Reading a nanobody interface, mutation by mutation

A lysine stands on a helix of S-adenosylmethionine decarboxylase proenzyme from Eubacteriales, with acidic residues a turn away on either side. Around it, a site of helices, strands and loops offers a nanobody both charged and nonpolar surfaces. All structures and outcomes here are computed, with each mutation's effect inferred from a predicted complex rather than measured.

Target sequence: MAYQLFLDLYDCNKNKIDDLELVTEIAHKAISDIGAYIVEECSHKFSPIGITYIAVISTSHFSIHTWPEYGYAAIDIFSCDKKIPDSIGEFLKNAFEAKSIKQNRFNRDIKGGA

Starting nanobody: QVQLQESGGGLVQAGGSLRLSCAASGNISSFNELGWYRQAPGKERELVASIIIRGITDYADSVKGRFTISRDNAKNTVYLQMNSLKPEDTAVYYCAARRFVRTSGSRPVLIAEYYWGQGTQVTVSS

The predicted pose of the binder on its target:
Amino acid sequence: MAYQLFLDLYDCNKNKIDDLELVTEIAHKAISDIGAYIVEECSHKFSPIGITYIAVISTSHFSIHTWPEYGYAAIDIFSCDKKIPDSIGEFLKNAFEAKSIKQNRFNRDIKGGA
Amino acid sequence: QVQLQESGGGLVQAGGSLRLSCAASGNISSFNELGWYRQAPGKERELVASIIIRGITDYADSVKGRFTISRDNAKNTVYLQMNSLKPEDTAVYYCAARRFVRTSGSRPVLIAEYYWGQGTQVTVSS
């Protein structure tokens, strides 16, 4: 069973979601808290604002995309063999100081079947 | 090698306060994250509070508003202030540190290395 989590973070701290070093440190903690390690990572800080962070992790992938002009961040987590802890969304909400978060979870049956 | 030593545990009545301290033998600013975990008998070790190098904190829901993590880099010490203690807070409390390191070789990866203290008992009587 593979586990997919999509997070929409609203009304974030605009400076924090445009701070590449901070976004990277928060990603490292979230990935480690899932119980994964990073195989490869890359990031880009857009001009004039905005960040994309992407990591290949031991259990598949983790990404953060930010739109500081809207105070918005999109976070995608795909884990092929580990459940994503319920605490991850709350941590990310608090870390970016989001006023609200929308979470969508999907389980993907990699063996087929239904 | 970094060693972590907890102090400040003990017996306290419900509603009381304790302050735990964790002294490090090395420079605590070299860690990406410092924290406190606890383990009650028959239960798994759980996060209580942590703080990353840039000051973001993470708290278990059961302790939010009652516990505060802080650090003093000059004293190489991390603290847990525990207020409004409940019998459910009874556990061995462990200081922990986490550092992200890149492994060597042709396919390096970034992993977490963990460092743990010996633990200090906190007992909250009703």
């Amino acid at each position: 069973m593979a586990y997919q989590l999509f997070l929409d973070l609203y009304d974030c701290n605009k400076n924090k979601i445009d701070d590449l070093e901070l976004v990277t440190e928060i990603a490292h903690k979230a990935i480690s808290d899932i119980g994964a390690y990073i195989v490869e990572e890359c990031s880009h800080k857009f001009s004039p604002i905005g960040i994309t962070y992407i990591a290949v992790i031991s259990t598949s992938h983790f990404s953060i995309h930010t739109w500081p002009e809207y105070g918005y961040a999109a976070i995608d987590i795909f884990s092929c063999d580990k459940k994503i802890p319920d605490s991850i969304g709350e941590f990310l909400k608090n870390a970016f100081e989001a006023k609200s978060i929308k979470q969508n979870r999907f389980n993907r049956d990699i063996k087929g079947g239904a | 090698q970094v060693q972590l030593q907890e102090s400040g545990g003990g017996l306290v009545q419900a509603g009381g306060s304790l302050r735990l301290s964790c002294a490090a033998s090395g420079n605590i600013s070299s860690f990406n994250e410092l924290g406190w975990y606890r383990q009650a008998p028959g239960k798994e070790r759980e996060l209580v509070a942590s703080i990353i190098i840039r000051g973001i904190t993470d708290y278990a829901d059961s302790v939010k508003g009652r516990f505060t993590i802080s650090r003093d880099n000059a004293k190489n010490t991390v603290y847990l202030q525990m207020n409004s203690l409940k019998p459910e807070d009874t556990a061995v409390y462990y200081c922990a540190a986490r550092r992200f390191v890149r492994t060597s070789g042709s396919r390096p990866v970034l992993i977490a290395e963990y460092y743990w203290g010996q633990g200090t008992q906190v007992t909250v009587s009703s």

Numbering is sequential along each chain and follows no antibody scheme. Mutations are always in the nanobody, and each design is made from and compared with the incumbent, the best design so far.

What does Y114→Q, in CDR3, do to the starting nanobody?

Result: The design is expected to be a stronger binder and becomes the incumbent. The tyrosine hydrogen-bonds to target S32, whereas glutamine makes no lasting contact, and binder D61 now approaches the like-charged target E90. Neither change explains the gain, but that hydrogen bond appears dispensable.

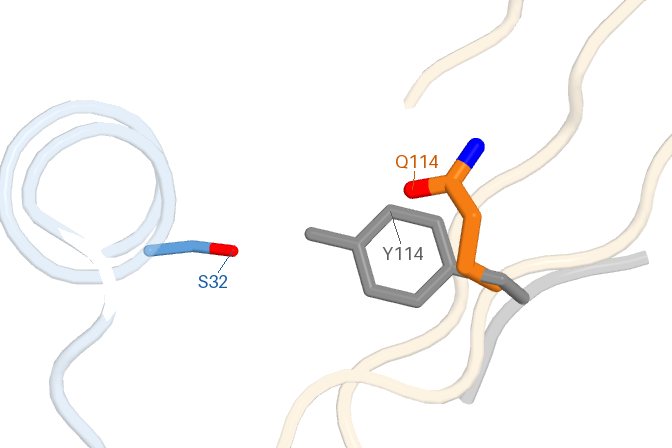
Y114→Q beside target S32, with the old side chain in gray, the new one in orange and the target in blue. In every panel, a dashed line is a polar contact in that particular model; a bond that most other predictions lack is treated as absent in the text.

How does S50→I, in CDR2, fare?

Result: A much weaker binder is expected. Serine hydrogen-bonds to target K29, the central lysine, and with isoleucine the nanobody has no reliable placement. A bulkier, nonpolar group probably suits the space beside that charge poorly.

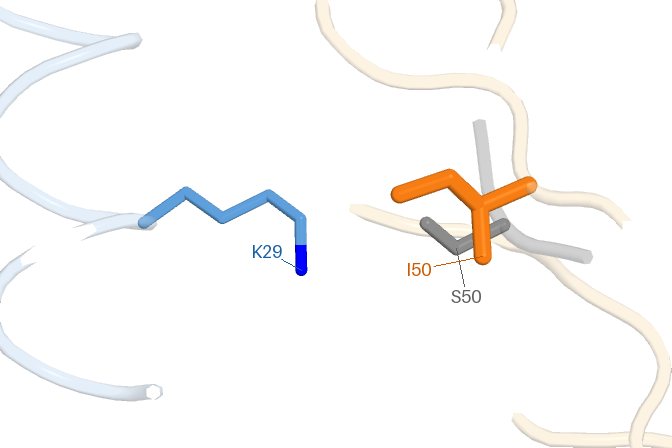
S50→I with target K29.

What follows from E33→T + Q114→W, in CDR1 and CDR3?

Result: This design is expected to bind more strongly and takes over as incumbent. Binder E33 forms a salt bridge with target K29 but lies near the like-charged target D33, while threonine only grazes K29. Position 114 still has no steady contact. Binder N32 gains hydrogen bonds to target E25 and binder I52 meets target I26, although binder R54 slips off E25. Relief of repulsion may help, but neither mutation can take the credit alone.

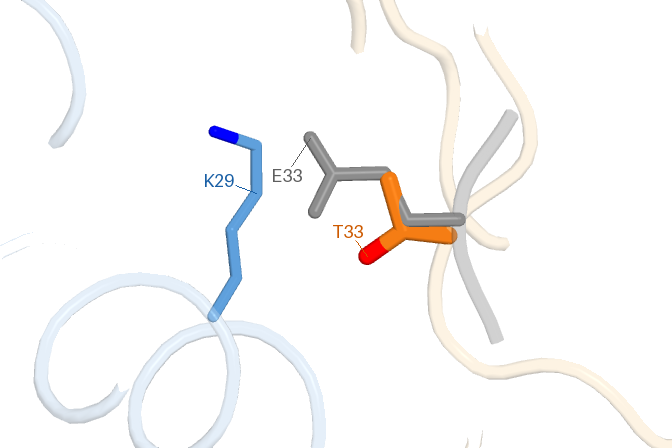
E33→T with target K29.

What about D58→T + L110→I, in CDR2 and CDR3?

Result: The pair is expected to make a far weaker binder. Binder D58 forms a salt bridge with target K29 and rests against target F91. Binder L110 lies against target I38, and their backbones share a hydrogen bond. The mutant's pose is uncertain, and either the lost charge or the altered shape could be responsible.

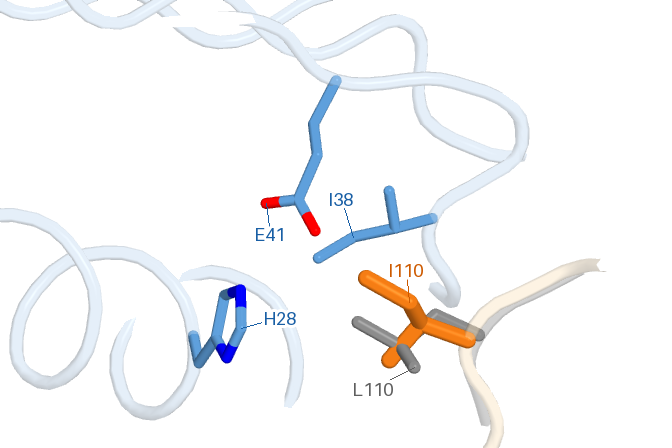
L110→I laid onto the incumbent's pose, with target H28, I38 and E41.

How does CDR3 respond to V109→D + L110→I?

Result: Expect a much weaker binder. Binder V109 covers target Y37 and V39, next to where L110 holds target I38, and the mutant cannot be placed with confidence. Burying an aspartate against nonpolar side chains is usually costly, though its effect is not separated from that of isoleucine.

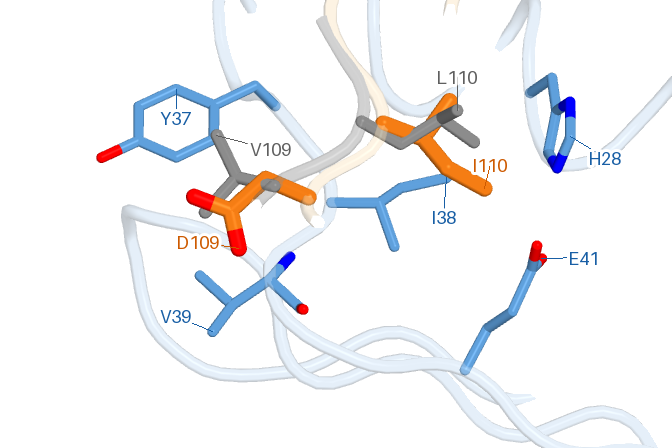
V109→D + L110→I with target H28, Y37, I38, V39 and E41.

What happens with T57→Y + L110→V, in CDR2 and CDR3?

Result: The expectation is a far weaker binder, with no dependable pose. Binder T57 only brushes target F91, so tyrosine adds bulk at the margin while valine shortens the side chain meeting target I38. Isoleucine and valine both branch close to the backbone, which might disturb the hydrogen bond at 110, but neither is tested alone.

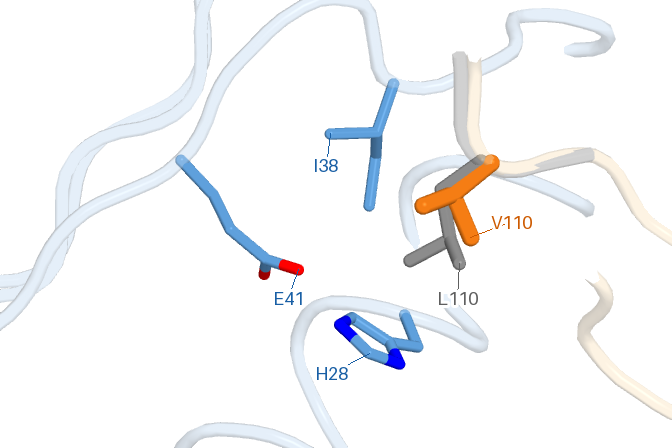
L110→V with target H28, I38 and E41.

How does R54→T, in CDR2, compare?

Result: It is expected to be a much weaker binder. Arginine forms salt bridges with target D19 and E21 and leans on target L22. With threonine, no convincing complex emerges, presumably because a short, neutral side chain cannot serve that acidic pair.

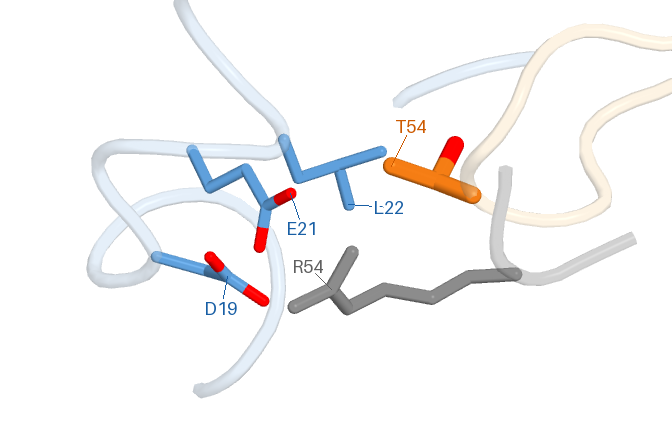
R54→T laid onto the incumbent's pose, with target D19, E21 and L22.

What is the effect of R98→Y, in CDR3?

Result: A far weaker binder is expected. Despite lying near the positive target K29, the arginine hydrogen-bonds to target S32 and forms a salt bridge with target D33. Tyrosine leaves the pose unresolved, suggesting that those interactions outweigh the repulsion.

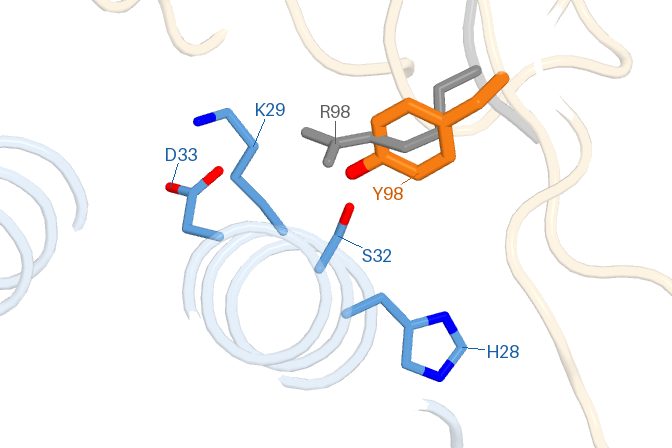
R98→Y with target H28, K29, S32 and D33.

Where does I56→V, in CDR2, leave the design?

Result: Binding is expected to be about the same, and the incumbent stays. Isoleucine sits in a hydrophobic patch formed by target L22, I26, F91 and A95. Valine keeps all but I26, while binder R54 settles against target D19. The patch seems to tolerate a slightly smaller nonpolar group.

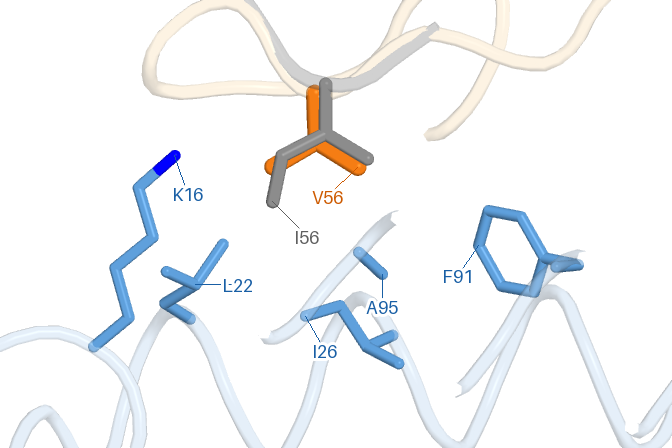
I56→V with target K16, L22, I26, F91 and A95.

What comes of R54→I + R98→H, in CDR2 and CDR3?

Result: This design is expected to be a much weaker binder, and its placement is unreliable. It removes the arginines that pair with target D19 and E21 and with target D33. Isoleucine is uncharged and histidine mostly so, which fits the losses seen when each arginine is replaced separately.

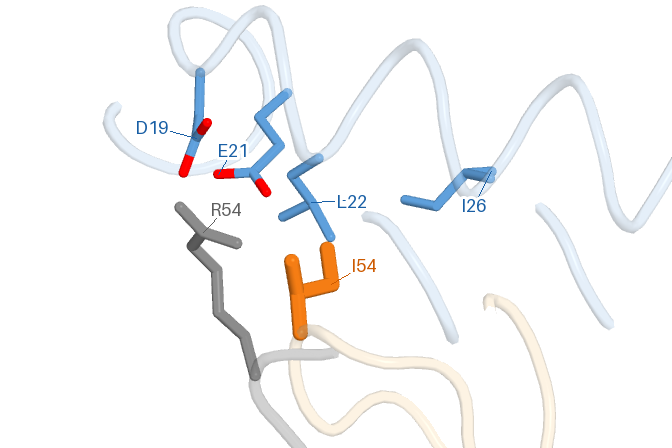
R54→I laid onto the incumbent's pose, with target D19, E21, L22 and I26.

How does F100→R, in CDR3, turn out?

Result: The mutant is expected to bind far more weakly. Phenylalanine lies against target H28 and S32 on the helix, and arginine yields no trustworthy pose. A flexible, charged chain is probably a poor substitute for a nonpolar ring here.

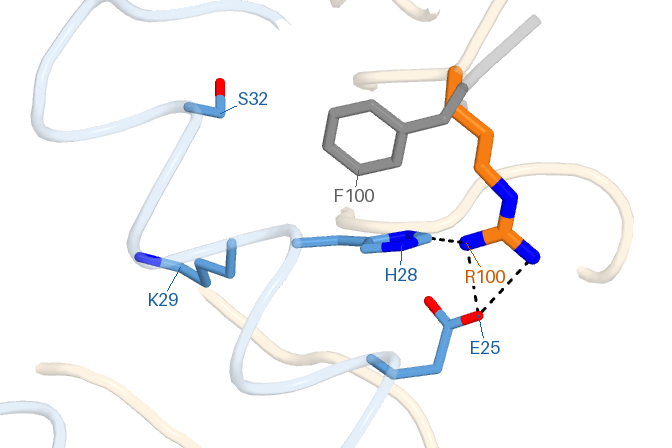
F100→R with target E25, H28, K29 and S32.

What does L110→M + I111→W do in CDR3?

Result: It gives what is expected to be a much weaker binder. Methionine keeps both the backbone bond and the side-chain contact with target I38 and touches target H28, while tryptophan, like isoleucine, meets target Y37. Elsewhere, binder N32 loses its bond to the backbone of target E25, and binder I56 leaves target F91. The larger residues may shift the nanobody, but these contacts hardly explain so large a drop.

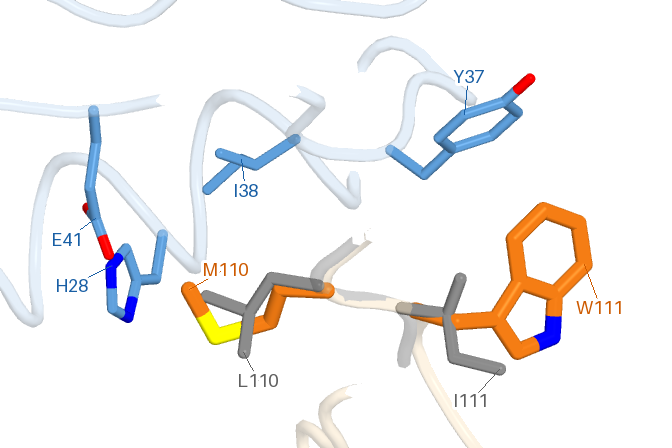
L110→M + I111→W with target H28, Y37, I38 and E41.

What happens with G55→D, in CDR2?

Result: A stronger binder is expected, and this design becomes the incumbent. Neither glycine nor aspartate contacts the target steadily. Binder I52 gains contact with target K29, while binder N32 loses its bond to the backbone of target E25. The benefit may be indirect, perhaps through the loop's shape, since aspartate is less flexible than glycine.

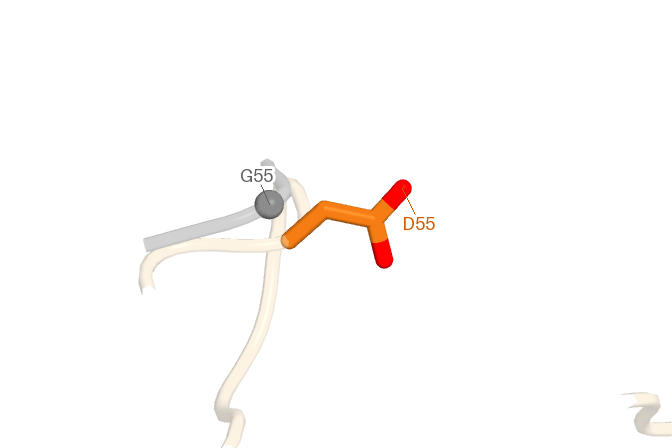
G55→D, with no target residue close enough to be drawn.

How does R54→Y + I111→F, in CDR2 and CDR3, fare?

Result: The design is expected to be a weaker binder. Tyrosine stays against target L22 but trades the salt bridges with target D19 and E21 for a hydrogen bond to D19. Phenylalanine only skims target Y37, where isoleucine fits closely. Both changes plausibly contribute.

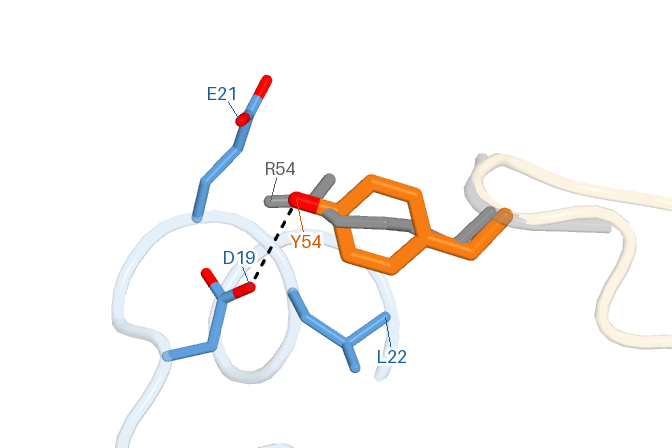
R54→Y with target D19, E21 and L22.

And R54→Y + D58→G, both in CDR2?

Result: Here a far weaker binder is expected. Tyrosine makes the same trade as before, glycine gives up the salt bridge to target K29 and the contact with target F91, and binder I56 loses target I26. Since the previous design shares the tyrosine, the steeper fall suggests that binder D58 matters.

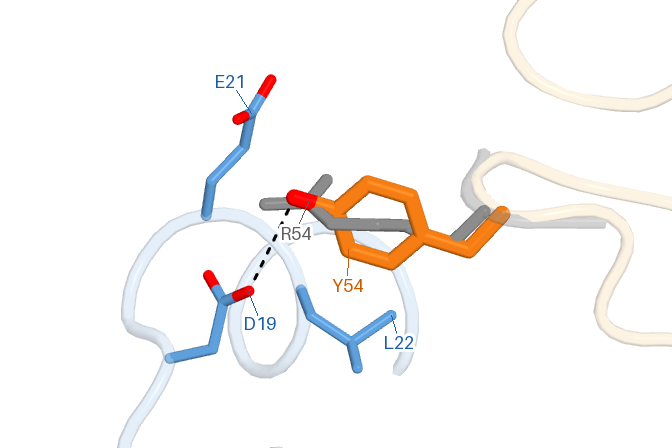
R54→Y with target D19, E21 and L22.

What does F100→Y change in CDR3?

Result: The design is expected to be a much weaker binder. The ring still meets target H28 and S32, and tyrosine adds contact with target I38 and hydrogen bonds to the backbone of target S32 and A36. However, binder R102 loses its salt bridge to target E41, and binder L110 leaves H28. Accommodating the hydroxyl may displace the loop, so new contacts need not mean a better interface.

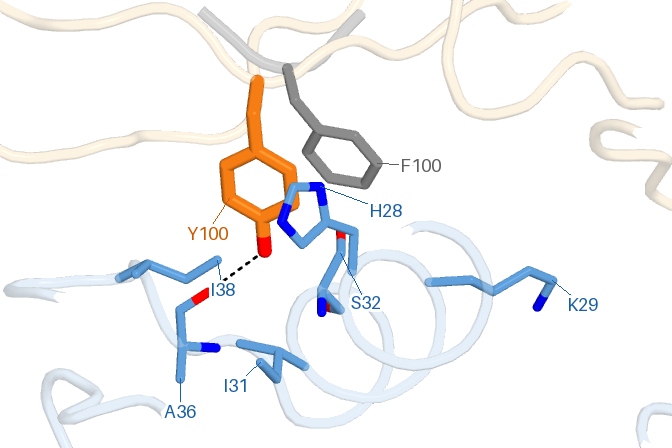
F100→Y with target H28, K29, I31, S32, A36 and I38.

What follows from T57→Y + A112→V, in CDR2 and CDR3?

Result: Expect a far weaker binder, without a settled pose. In the incumbent, the backbone of binder T57 hydrogen-bonds to target N94, and binder A112 just reaches target S32. Both mutations add bulk and could crowd the interface. Tyrosine at 57 has now featured in two losses, though never alone.

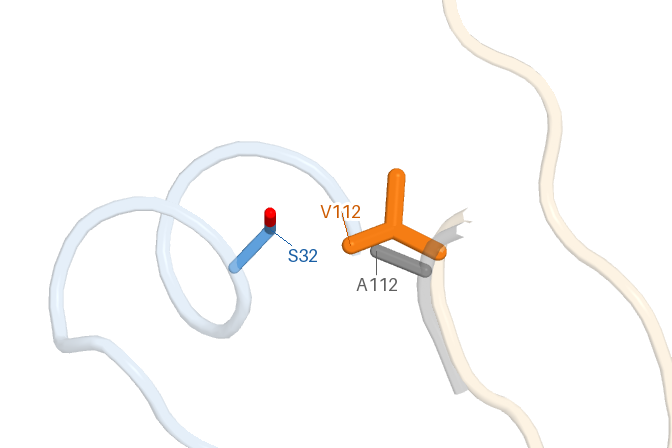
A112→V with target S32.

How does V109→I, in CDR3, compare?

Result: The design is expected to be neither a stronger nor a weaker binder, so the incumbent remains. Isoleucine covers target Y37 and V39 just as valine does, and its extra carbon seems to add little.

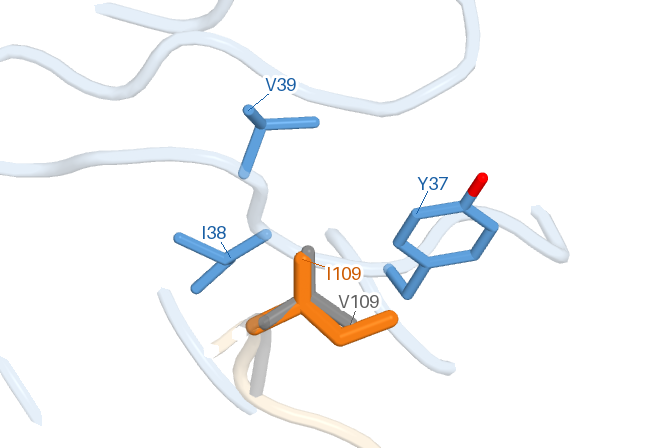
V109→I with target Y37, I38 and V39.

What is the effect of S50→F, in CDR2?

Result: A much weaker binder is expected. Serine by now makes only glancing contact with target K29, yet phenylalanine leaves no credible pose. Together with the isoleucine result, this suggests that there is little room here.

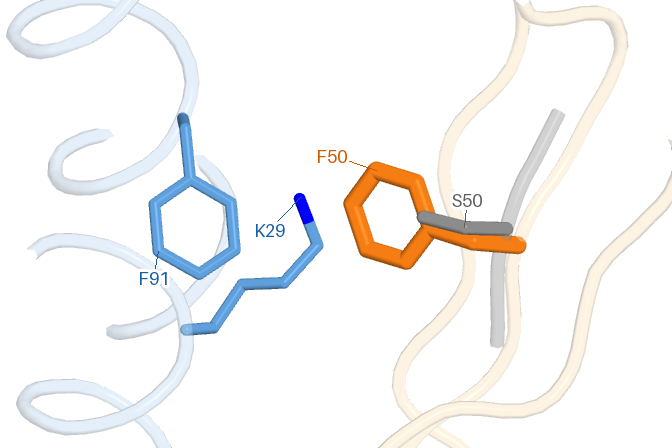
S50→F with target K29 and F91.

The best design overall carries E33→T + G55→D + Y114→W. Its predicted interface is confident, and it is expected to be a much stronger binder than the starting nanobody.

Final nanobody: QVQLQESGGGLVQAGGSLRLSCAASGNISSFNTLGWYRQAPGKERELVASIIIRDITDYADSVKGRFTISRDNAKNTVYLQMNSLKPEDTAVYYCAARRFVRTSGSRPVLIAEWYWGQGTQVTVSS

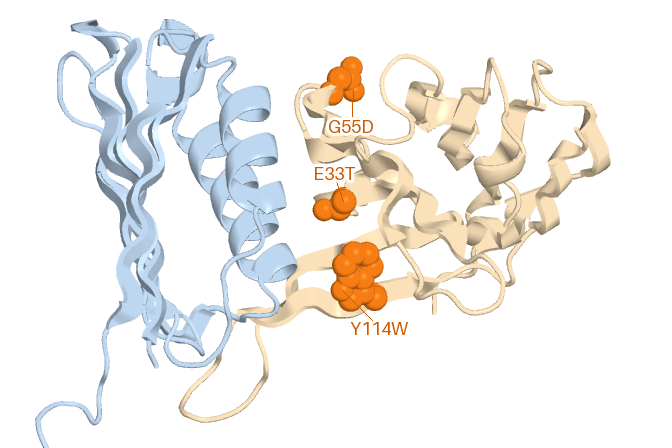
The whole final complex, with the target in pale blue, the binder in pale orange and side chains that differ from the start as orange spheres.

For this target, the predictions favor matched charges: arginine at binder 54 for target D19 and E21, arginine at 98 for target S32 and D33, and probably aspartate at 58 for target K29. Binder R102 and K64 add salt bridges to target E41 and E90, though neither is mutated here.

They also favor closely fitting nonpolar side chains: phenylalanine at binder 100 against target H28 and S32, isoleucine or valine at 56 in the patch around target L22, and either of those at 109 over target Y37 and V39. Binder L110 and I111 are best kept against target I38 and Y37, although that evidence comes only from paired mutations.

The predictions argue against bulk at binder 50, a hydroxyl or charge at 100, and uncharged replacements at 54 and 98. The gains come from positions 33, 55 and 114, where the new residues make little or no direct contact, so the favored approach is to preserve the main contacts and vary their surroundings.